# Substitutions in a nanobody modelled against signal peptidase I

The target was signal peptidase I from a Dehalococcoidia bacterium.

Target sequence: MFAQKVIQLSTRLHHWIQGKRFRTISVKGNSMAPSFSNGTRISIDRNRYKMDRPILGDVVVFTHPGVKQTTFLKRIVGLPGDLIELKRERIFVNNQPVTANAKGPIGHSHLLDLMWTLERDEYFVLGDNTSDSLDSRRLGPIKLSWILGKVW

Starting nanobody, numbered sequentially along the chain: QVQLVESGGGLVQAGDSLRLSCAASGLTISDYIMGWFRQAPGREREFVASIRSPGDPYYGTDSVKGRFAISRDNAKNTMYLQMNSLKPEDTAVYYCAARDAGKVGSPYLYWGQGTQVTVSS

The predicted pose of the binder on its target:
């Protein structure tokens, strides 16, 4: 955040402190296709979750401690307390299958069923393009503190 | 070799209490989020409760009514589920499970064989 451009530290910090609530970014990659195509400009509400919690269907921007220098754009499909199962490449939330917006070539098969219950600060995210998305299926649940904002 | 062994199940009458135990070997439970799950005949497995640390329990829907209490004794490497005011609807096989608390994104990898709880009216 602050490490990218030191030259304008006081100006950048001032803008950040002034609560630049909405930030426009360009989508990189195809993980949210067709909902958000590569190159699409989207507005991020950086303050949405100061007082509120993510809800199902929110599209969020987050960072992950295990994947350096990468900002992710994914859809919330699991909330705290939900039972998440990965069975035969499909995600079930509270025993109901979750359908992604797009399908592509089968990339990976799982030999084992995986299960999570989401803790108070955990959410499960998927890309809308399930065949071309690095999301909670491989990263696991994300933490609320990693979420930078919500697509407006 | 990790083993989780549940005990304390049995046949009881509605309104009774039971305490389930999950004894762990091959892992140190203080490094894990420990959880209880249950599965009734013909139904999908459901989450009952989890505990990250002695003062940090988390409950599923039925536990929110204040009937169940999860706890852990790290010195004995054992997790417990106190079940009060039992109802016939609580009849299920109860499983303990462990999820690595220090490994980001870890699922529940270790599971016990389960203990039967049967609540008659």
């Amino acid at each position: 955040m602050f490490a990218q451009k030191v030259i304008q530290l006081s100006t950048r910090l001032h803008h950040w402190i002034q609560g630049k609530r909405f930030r426009t970014i360009s989508v990189k990659g195809n993980s949210m296709a067709p909902s958000f195509s590569n190159g699409t400009r989207i507005s991020i509400d950086r303050n949405r979750y100061k007082m509120d919690r993510p809800i199902l269907g929110d599209v969020v921007v987050f960072t992950h401690p295990g994947v350096k220098q990468t900002t992710f754009l994914k859809r919330i499909v699991g909330l705290p307390g939900d039972l998440i199962e990965l069975k035969r490449e499909r995600i079930f939330v509270n025993n109901q299958p979750v359908t992604a917006n797009a399908k592509g070539p089968i990339g990976h098969s799982h030999l084992l069923d995986l299960m999570w219950t989401l803790e108070r600060d955990e959410y499960f995210v998927l890309g809308d393009n399930t065949s071309d998305s690095l999301d909670s299926r491989r990263l696991g649940p994300i933490k609320l503190s990693w979420i930078l904002g919500k697509v407006w | 070799q990790v083993q989780l062994v549940e005990s304390g199940g049995g046949l009881v009458q509605a309104g009774d209490s039971l305490r389930l135990s999950c004894a762990a070997s091959g892992l140190t439970i203080s490094d894990y989020i420990m959880g209880w799950f249950r599965q009734a005949p013909g139904r999908e497995r459901e989450f009952v409760a989890s505990i990250r640390s002695p003062g940090d329990p988390y409950y599923g829907t039925d536990s929110v009514k204040g009937r169940f209490a999860i706890s852990r004794d790290n010195a004995k490497n054992t997790m417990y589920l106190q079940m009060n005011s039992l109802k016939p609807e609580d009849t299920a096989v109860y499983y303990c499970a462990a999820r690595d608390a220090g490994k980001v994104g870890s699922p529940y990898l270790y599971w016990g064989q389960g203990t039967q709880v049967t609540v008659s009216s």

All structures and outcomes here were computed, and none was measured.

## Round 1: proline 57 to threonine, tyrosine 108 to arginine

In the binder's CDR2, the Pro57 backbone hydrogen-bonded to target Arg120. Tyr108, in CDR3, paired backbones with target Met115 and hydrogen-bonded to Thr117. Predicted affinity fell sharply, and the starting sequence remained the working design. The variant could not be placed reliably, so the cause was uncertain, though arginine may substitute poorly for a ring here.

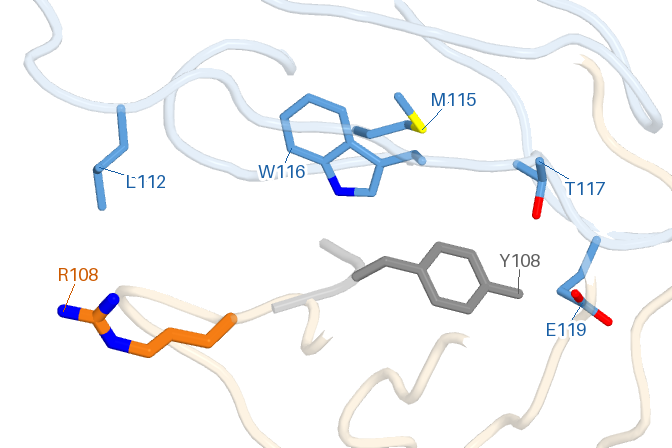
Tyrosine 108 to arginine near target Met115 and Thr117, with the old side chain gray, the new one orange and target residues blue. The close-ups each come from a single predicted structure, whose polar contacts are dashed; a bond that most other predictions lack is treated as absent in the text.

## Round 2: tyrosine 58 to glutamate, proline 107 to leucine

Binder Tyr58 (CDR2) lay against target Gly81, Glu119 and Arg120 and hydrogen-bonded to the Gly81 backbone. Pro107 (CDR3) rested on target Leu114 and Trp116. The calculation strongly disfavored the pair, which was dropped. No dependable pose emerged; a negative charge near Glu119 or the loss of proline's rigidity could have been responsible.

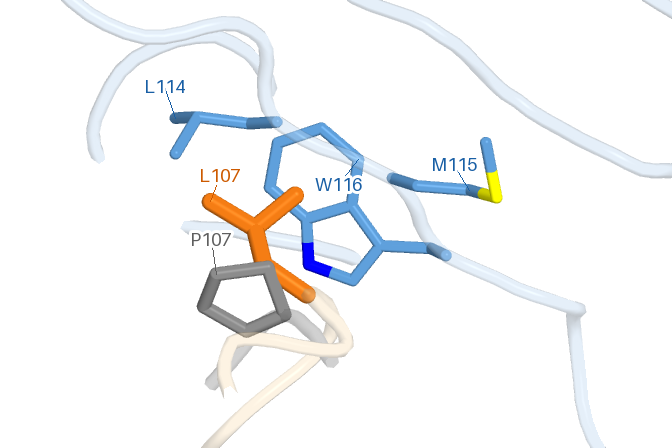
Proline 107 to leucine beside target Leu114, Met115 and Trp116.

## Round 3: isoleucine 33 to serine, tyrosine 58 to tryptophan

Binder Ile33 (CDR1) pressed against target Glu119, while Tyr58 contacted Gly81, Glu119 and Arg120. Predicted binding improved, and both substitutions entered the working design. Ser33 hydrogen-bonded to Glu119, and Trp58 covered target Pro80, Gly81 and Arg120, although binder Ser50 and Pro57 lost their hydrogen bonds. A hydroxyl probably suited the Glu119 carboxylate better than a hydrocarbon did, but the two effects were not separated.

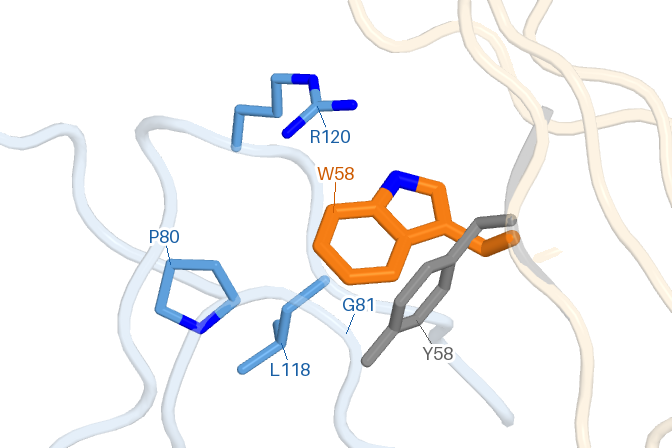
Tyrosine 58 to tryptophan near target Pro80, Gly81 and Arg120.

## Round 4: serine 33 to asparagine, aspartate 56 to glutamine

Binder Ser33 hydrogen-bonded to target Glu119. Asp56 (CDR2) formed a salt bridge with target Arg120 but sat near the like-charged Glu119. By the model, the variant was much less likely to bind, and it was discarded. Asn33 only grazed Glu119, as Gln56 did Arg120. Losing both polar interactions apparently outweighed any relief from repulsion.

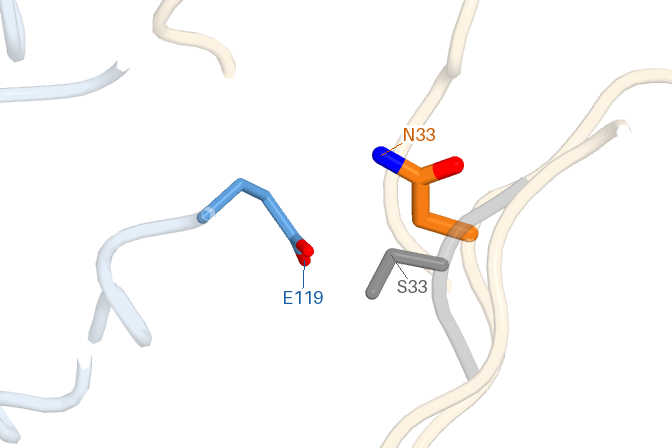
Serine 33 to asparagine beside target Glu119.

## Round 5: alanine 101 to aspartate, tyrosine 108 to methionine

Binder Ala101 (CDR3) had no lasting target contact, whereas Tyr108 lay along the target strand from Met115 to Thr117. Predicted binding was greatly reduced, and neither substitution was kept. The model found no trustworthy pose. Methionine lacks tyrosine's ring and hydroxyl, and Asp101 may have been repelled by target Glu119.

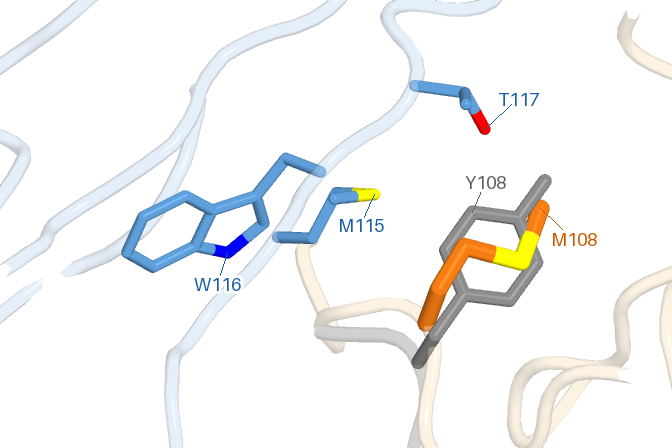
Tyrosine 108 to methionine near target Met115, Trp116 and Thr117.

## Round 6: arginine 99 to tryptophan, serine 106 to lysine

In CDR3, binder Arg99 formed salt bridges with target Glu119 and Glu122, and Ser106 only brushed target Trp116. Predicted affinity was far lower, so the working design stood. The binding mode was unresolved, but replacing the partner of these glutamates with a bulky neutral ring was a plausible cause.

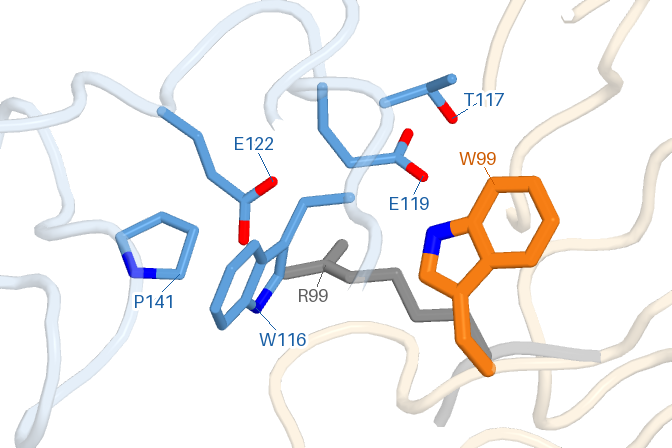
Arginine 99 to tryptophan near target Trp116, Glu119 and Glu122.

## Round 7: serine 106 to glycine, tyrosine 108 to phenylalanine

Binder Ser106 lightly touched target Trp116, and Tyr108 hydrogen-bonded to Thr117 while lying along the same strand. The pair was disfavored by the calculation and set aside. Phe108 kept the packing and backbone pairing but lost the Thr117 hydrogen bond, and Gly106 remained peripheral. The missing hydroxyl probably mattered, although glycine may also have loosened the loop.

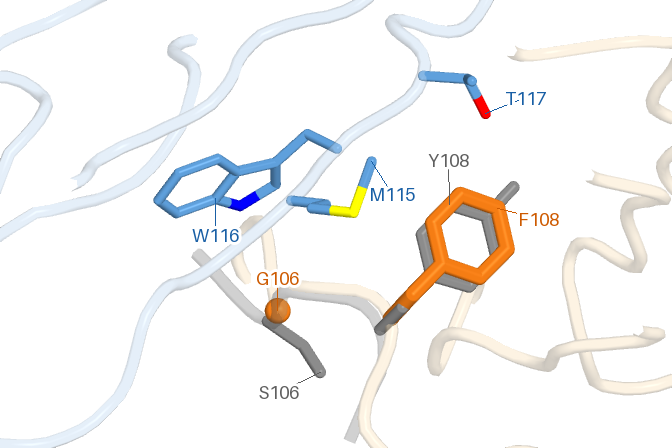
Tyrosine 108 to phenylalanine and serine 106 to glycine along target Met115, Trp116 and Thr117.

## Round 8: aspartate 56 to glutamate, proline 107 to phenylalanine

Binder Asp56 paired with target Arg120, and Pro107 sat against target Leu114 and Trp116. The model judged the variant far less likely to bind, and it was not retained. No reliable pose was obtained. Glutamate preserved the charge, which cast suspicion on the bulky Phe107, though the longer acid might also have fitted poorly.

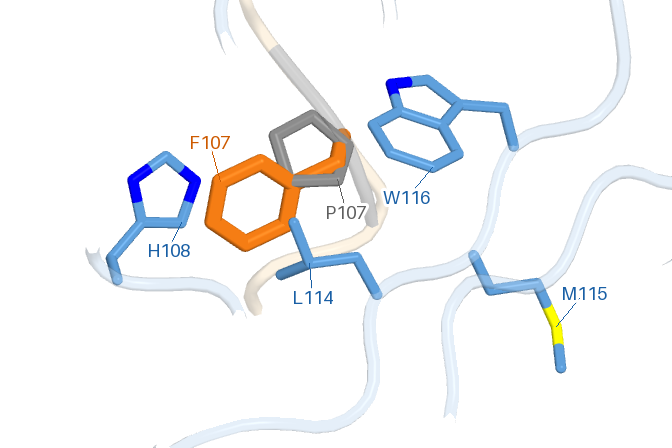
Proline 107 to phenylalanine near target Leu114 and Trp116.

## Round 9: serine 50 to tyrosine, arginine 99 to lysine, valine 104 to leucine

Binder Ser50 (CDR2) scarcely reached target Thr117, Arg99 bridged Glu119 and Glu122, and Val104 (CDR3) leaned on Trp146. A large drop in predicted affinity left the working design unchanged. Tyr50 contacted Thr117 and hydrogen-bonded to the target Leu118 backbone, and Leu104 still met Trp146. However, Lys99 paired only with Glu119, and binder Arg52 approached the like-charged target Arg120. Lysine may have lacked the reach to engage Glu122.

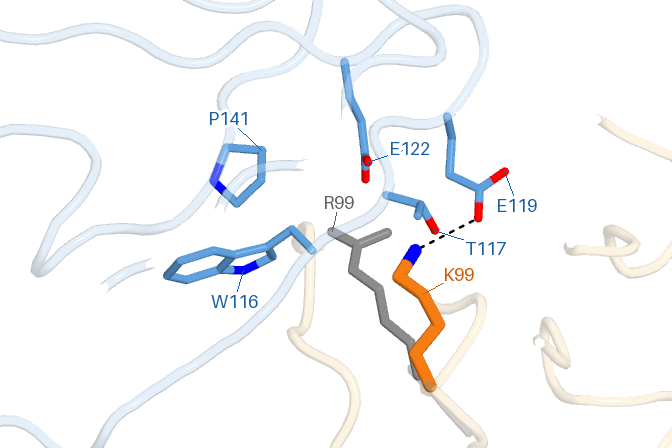
Arginine 99 to lysine near target Glu119 and Glu122.

## Round 10: serine 33 to lysine, tyrosine 108 to tryptophan

Binder Ser33 hydrogen-bonded to target Glu119, and Tyr108 spanned target Met115 to Thr117. Predicted binding was reduced, and the pair was dropped. Lys33 made a salt bridge with Glu119, but binder Asp56 lost its own with target Arg120. Trp108 retained the hydrogen bonds yet packed only against Trp116. The new charge pair apparently did not compensate for these losses.

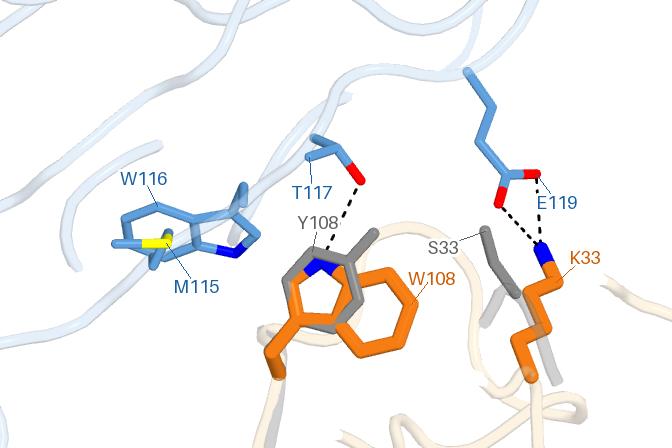
Tyrosine 108 to tryptophan and serine 33 to lysine near target Met115, Trp116, Thr117 and Glu119.

## Round 11: tryptophan 58 to leucine, alanine 101 to tyrosine, serine 106 to glutamine

Binder Trp58 covered target Pro80, Gly81 and Arg120, Ala101 made no persistent contact, and Ser106 grazed Trp116. Predicted affinity was higher, and all three substitutions were carried forward. Leu58 settled against target Gly81 and Thr117, Tyr101 reached Glu119, and Gln106 stayed marginal. Binder Asp56 no longer crowded Glu119, though Arg99 lost its salt bridge there. Added packing and reduced repulsion may both have helped, but no substitution could be credited alone.

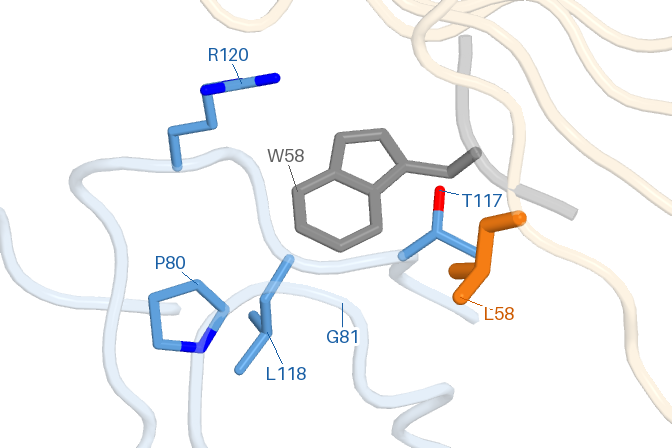
Tryptophan 58 to leucine near target Gly81, Thr117 and Arg120.

## Round 12: leucine 58 to isoleucine, proline 107 to leucine

Binder Leu58 contacted target Gly81 and Thr117, and Pro107 contacted Leu114 and Trp116. The calculation heavily disfavored this variant, and it was discarded. As with both earlier replacements of Pro107, no convincing pose was found. The proline may therefore have held CDR3 in shape, although it was never changed alone.

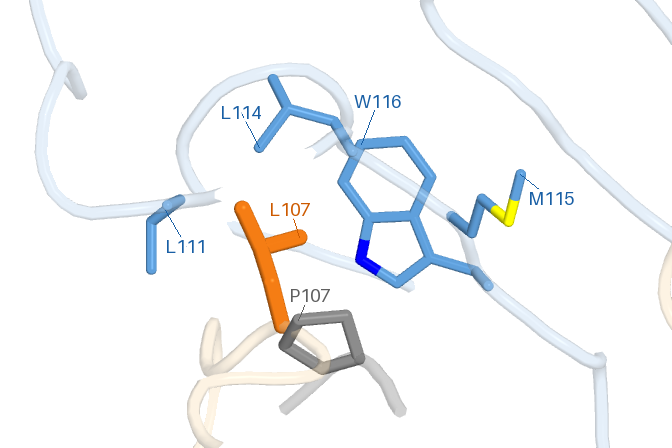
Proline 107 to leucine near target Leu111, Leu114 and Trp116.

## Round 13: tyrosine 101 to arginine, tyrosine 108 to tryptophan

Binder Tyr101 rested on target Glu119, and Tyr108 on Met115 to Thr117. Predicted binding was much reduced, so both tyrosines stayed. Trp108 reproduced the old contacts, but Arg101 found no stable partner, the pose shifted, and binder Ser33 lost its hydrogen bond to Glu119. Weaker engagement of that glutamate was a likely cause.

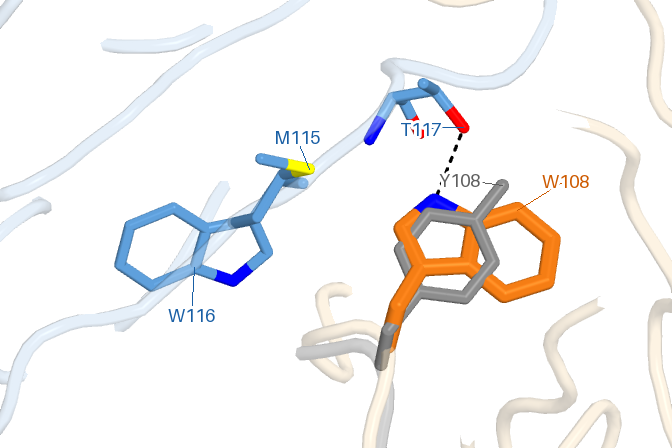
Tyrosine 108 to tryptophan along target Met115, Trp116 and Thr117.

## Round 14: arginine 52 to serine, glycine 55 to serine

In CDR2, binder Arg52 lay against target Glu119 and formed a salt bridge with it, while Gly55 had no consistent contact. The variant was more likely to bind, by the model, and became the working design. Both serines hydrogen-bonded to Glu119, Ser55 also bonded to the target Arg120 backbone, and binder Gln106 gained a backbone hydrogen bond to target Trp116. Short hydroxyl side chains may have fitted this loop better than a long, flexible arginine.

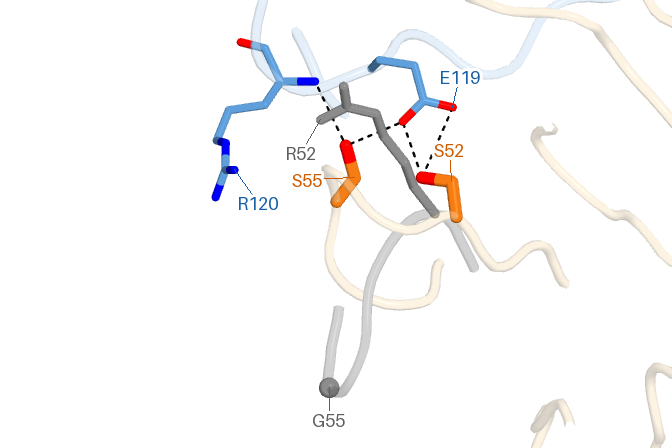
Arginine 52 to serine and glycine 55 to serine near target Glu119 and Arg120.

## Round 15: tyrosine 101 to isoleucine, glycine 105 to alanine, tyrosine 108 to phenylalanine

Binder Tyr101 touched target Glu119 and hydrogen-bonded through its backbone to Lys143. The Gly105 backbone (CDR3) bonded to target Trp116, and Tyr108 to Thr117. Predicted affinity was lower, and the substitutions were not adopted. Ala105 kept its bond and Ile101 still touched Glu119, but the bonds from positions 101 and 108 to Lys143 and Thr117 disappeared. Binder Arg45 also left target Met115. These losses probably outweighed new contacts from binder Ser33 and Val104.

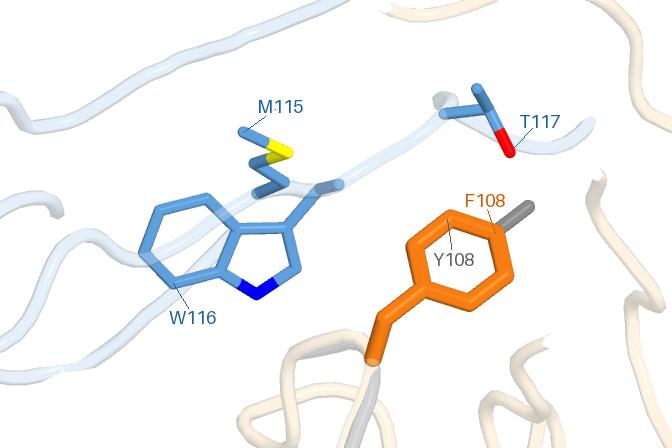
Tyrosine 108 to phenylalanine beside target Met115, Trp116 and Thr117.

## The resulting design

The best design was that of round 14, carrying Ser33, Ser52, Ser55, Leu58, Tyr101 and Gln106. Its predicted binding was far better than that of the starting nanobody, and its interface was modelled with confidence.

Final sequence: QVQLVESGGGLVQAGDSLRLSCAASGLTISDYSMGWFRQAPGREREFVASISSPSDPLYGTDSVKGRFAISRDNAKNTMYLQMNSLKPEDTAVYYCAARDYGKVGQPYLYWGQGTQVTVSS

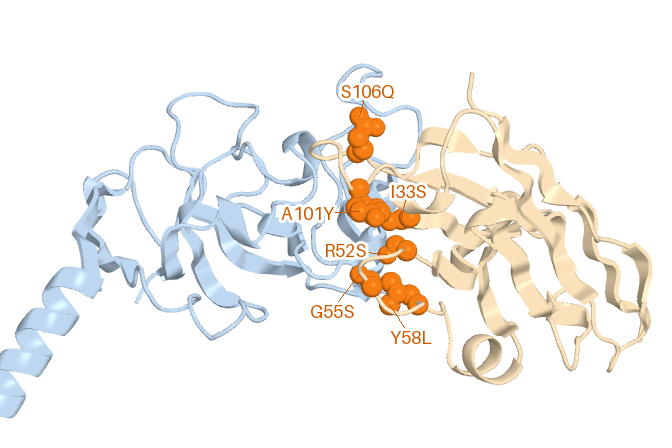
The whole final complex, with the target pale blue, the binder pale orange and side chains that differ from the start as orange spheres.

## What the predictions favored against this target

The target strand from Leu114 to Thr117 carried much of the interface. Here the predictions favored a binder with compact, rigid Pro107 and with Tyr108, which supplied both a ring and a hydroxyl, alongside backbone hydrogen bonds from residues 105, 106 and 108. The binder's framework, never varied, placed Phe37, Arg45 and Trp111 against target Met115, Phe47 against Leu83 and Thr117, and Glu44 in a salt bridge with Lys87.

Around target Glu119, the calculation favored small hydroxyl side chains at binder positions 33, 52 and 55, with tyrosine packing at 101. It also favored arginine at 99 for target Glu122, and accepted leucine or tryptophan at 58 against Gly81.

The predictions argued against replacing binder Pro107, Tyr108 or Arg99, and against adding charges near target Glu119, where even positive residues brought no net gain. Because substitutions were always made together, these preferences remained inferences for any single position.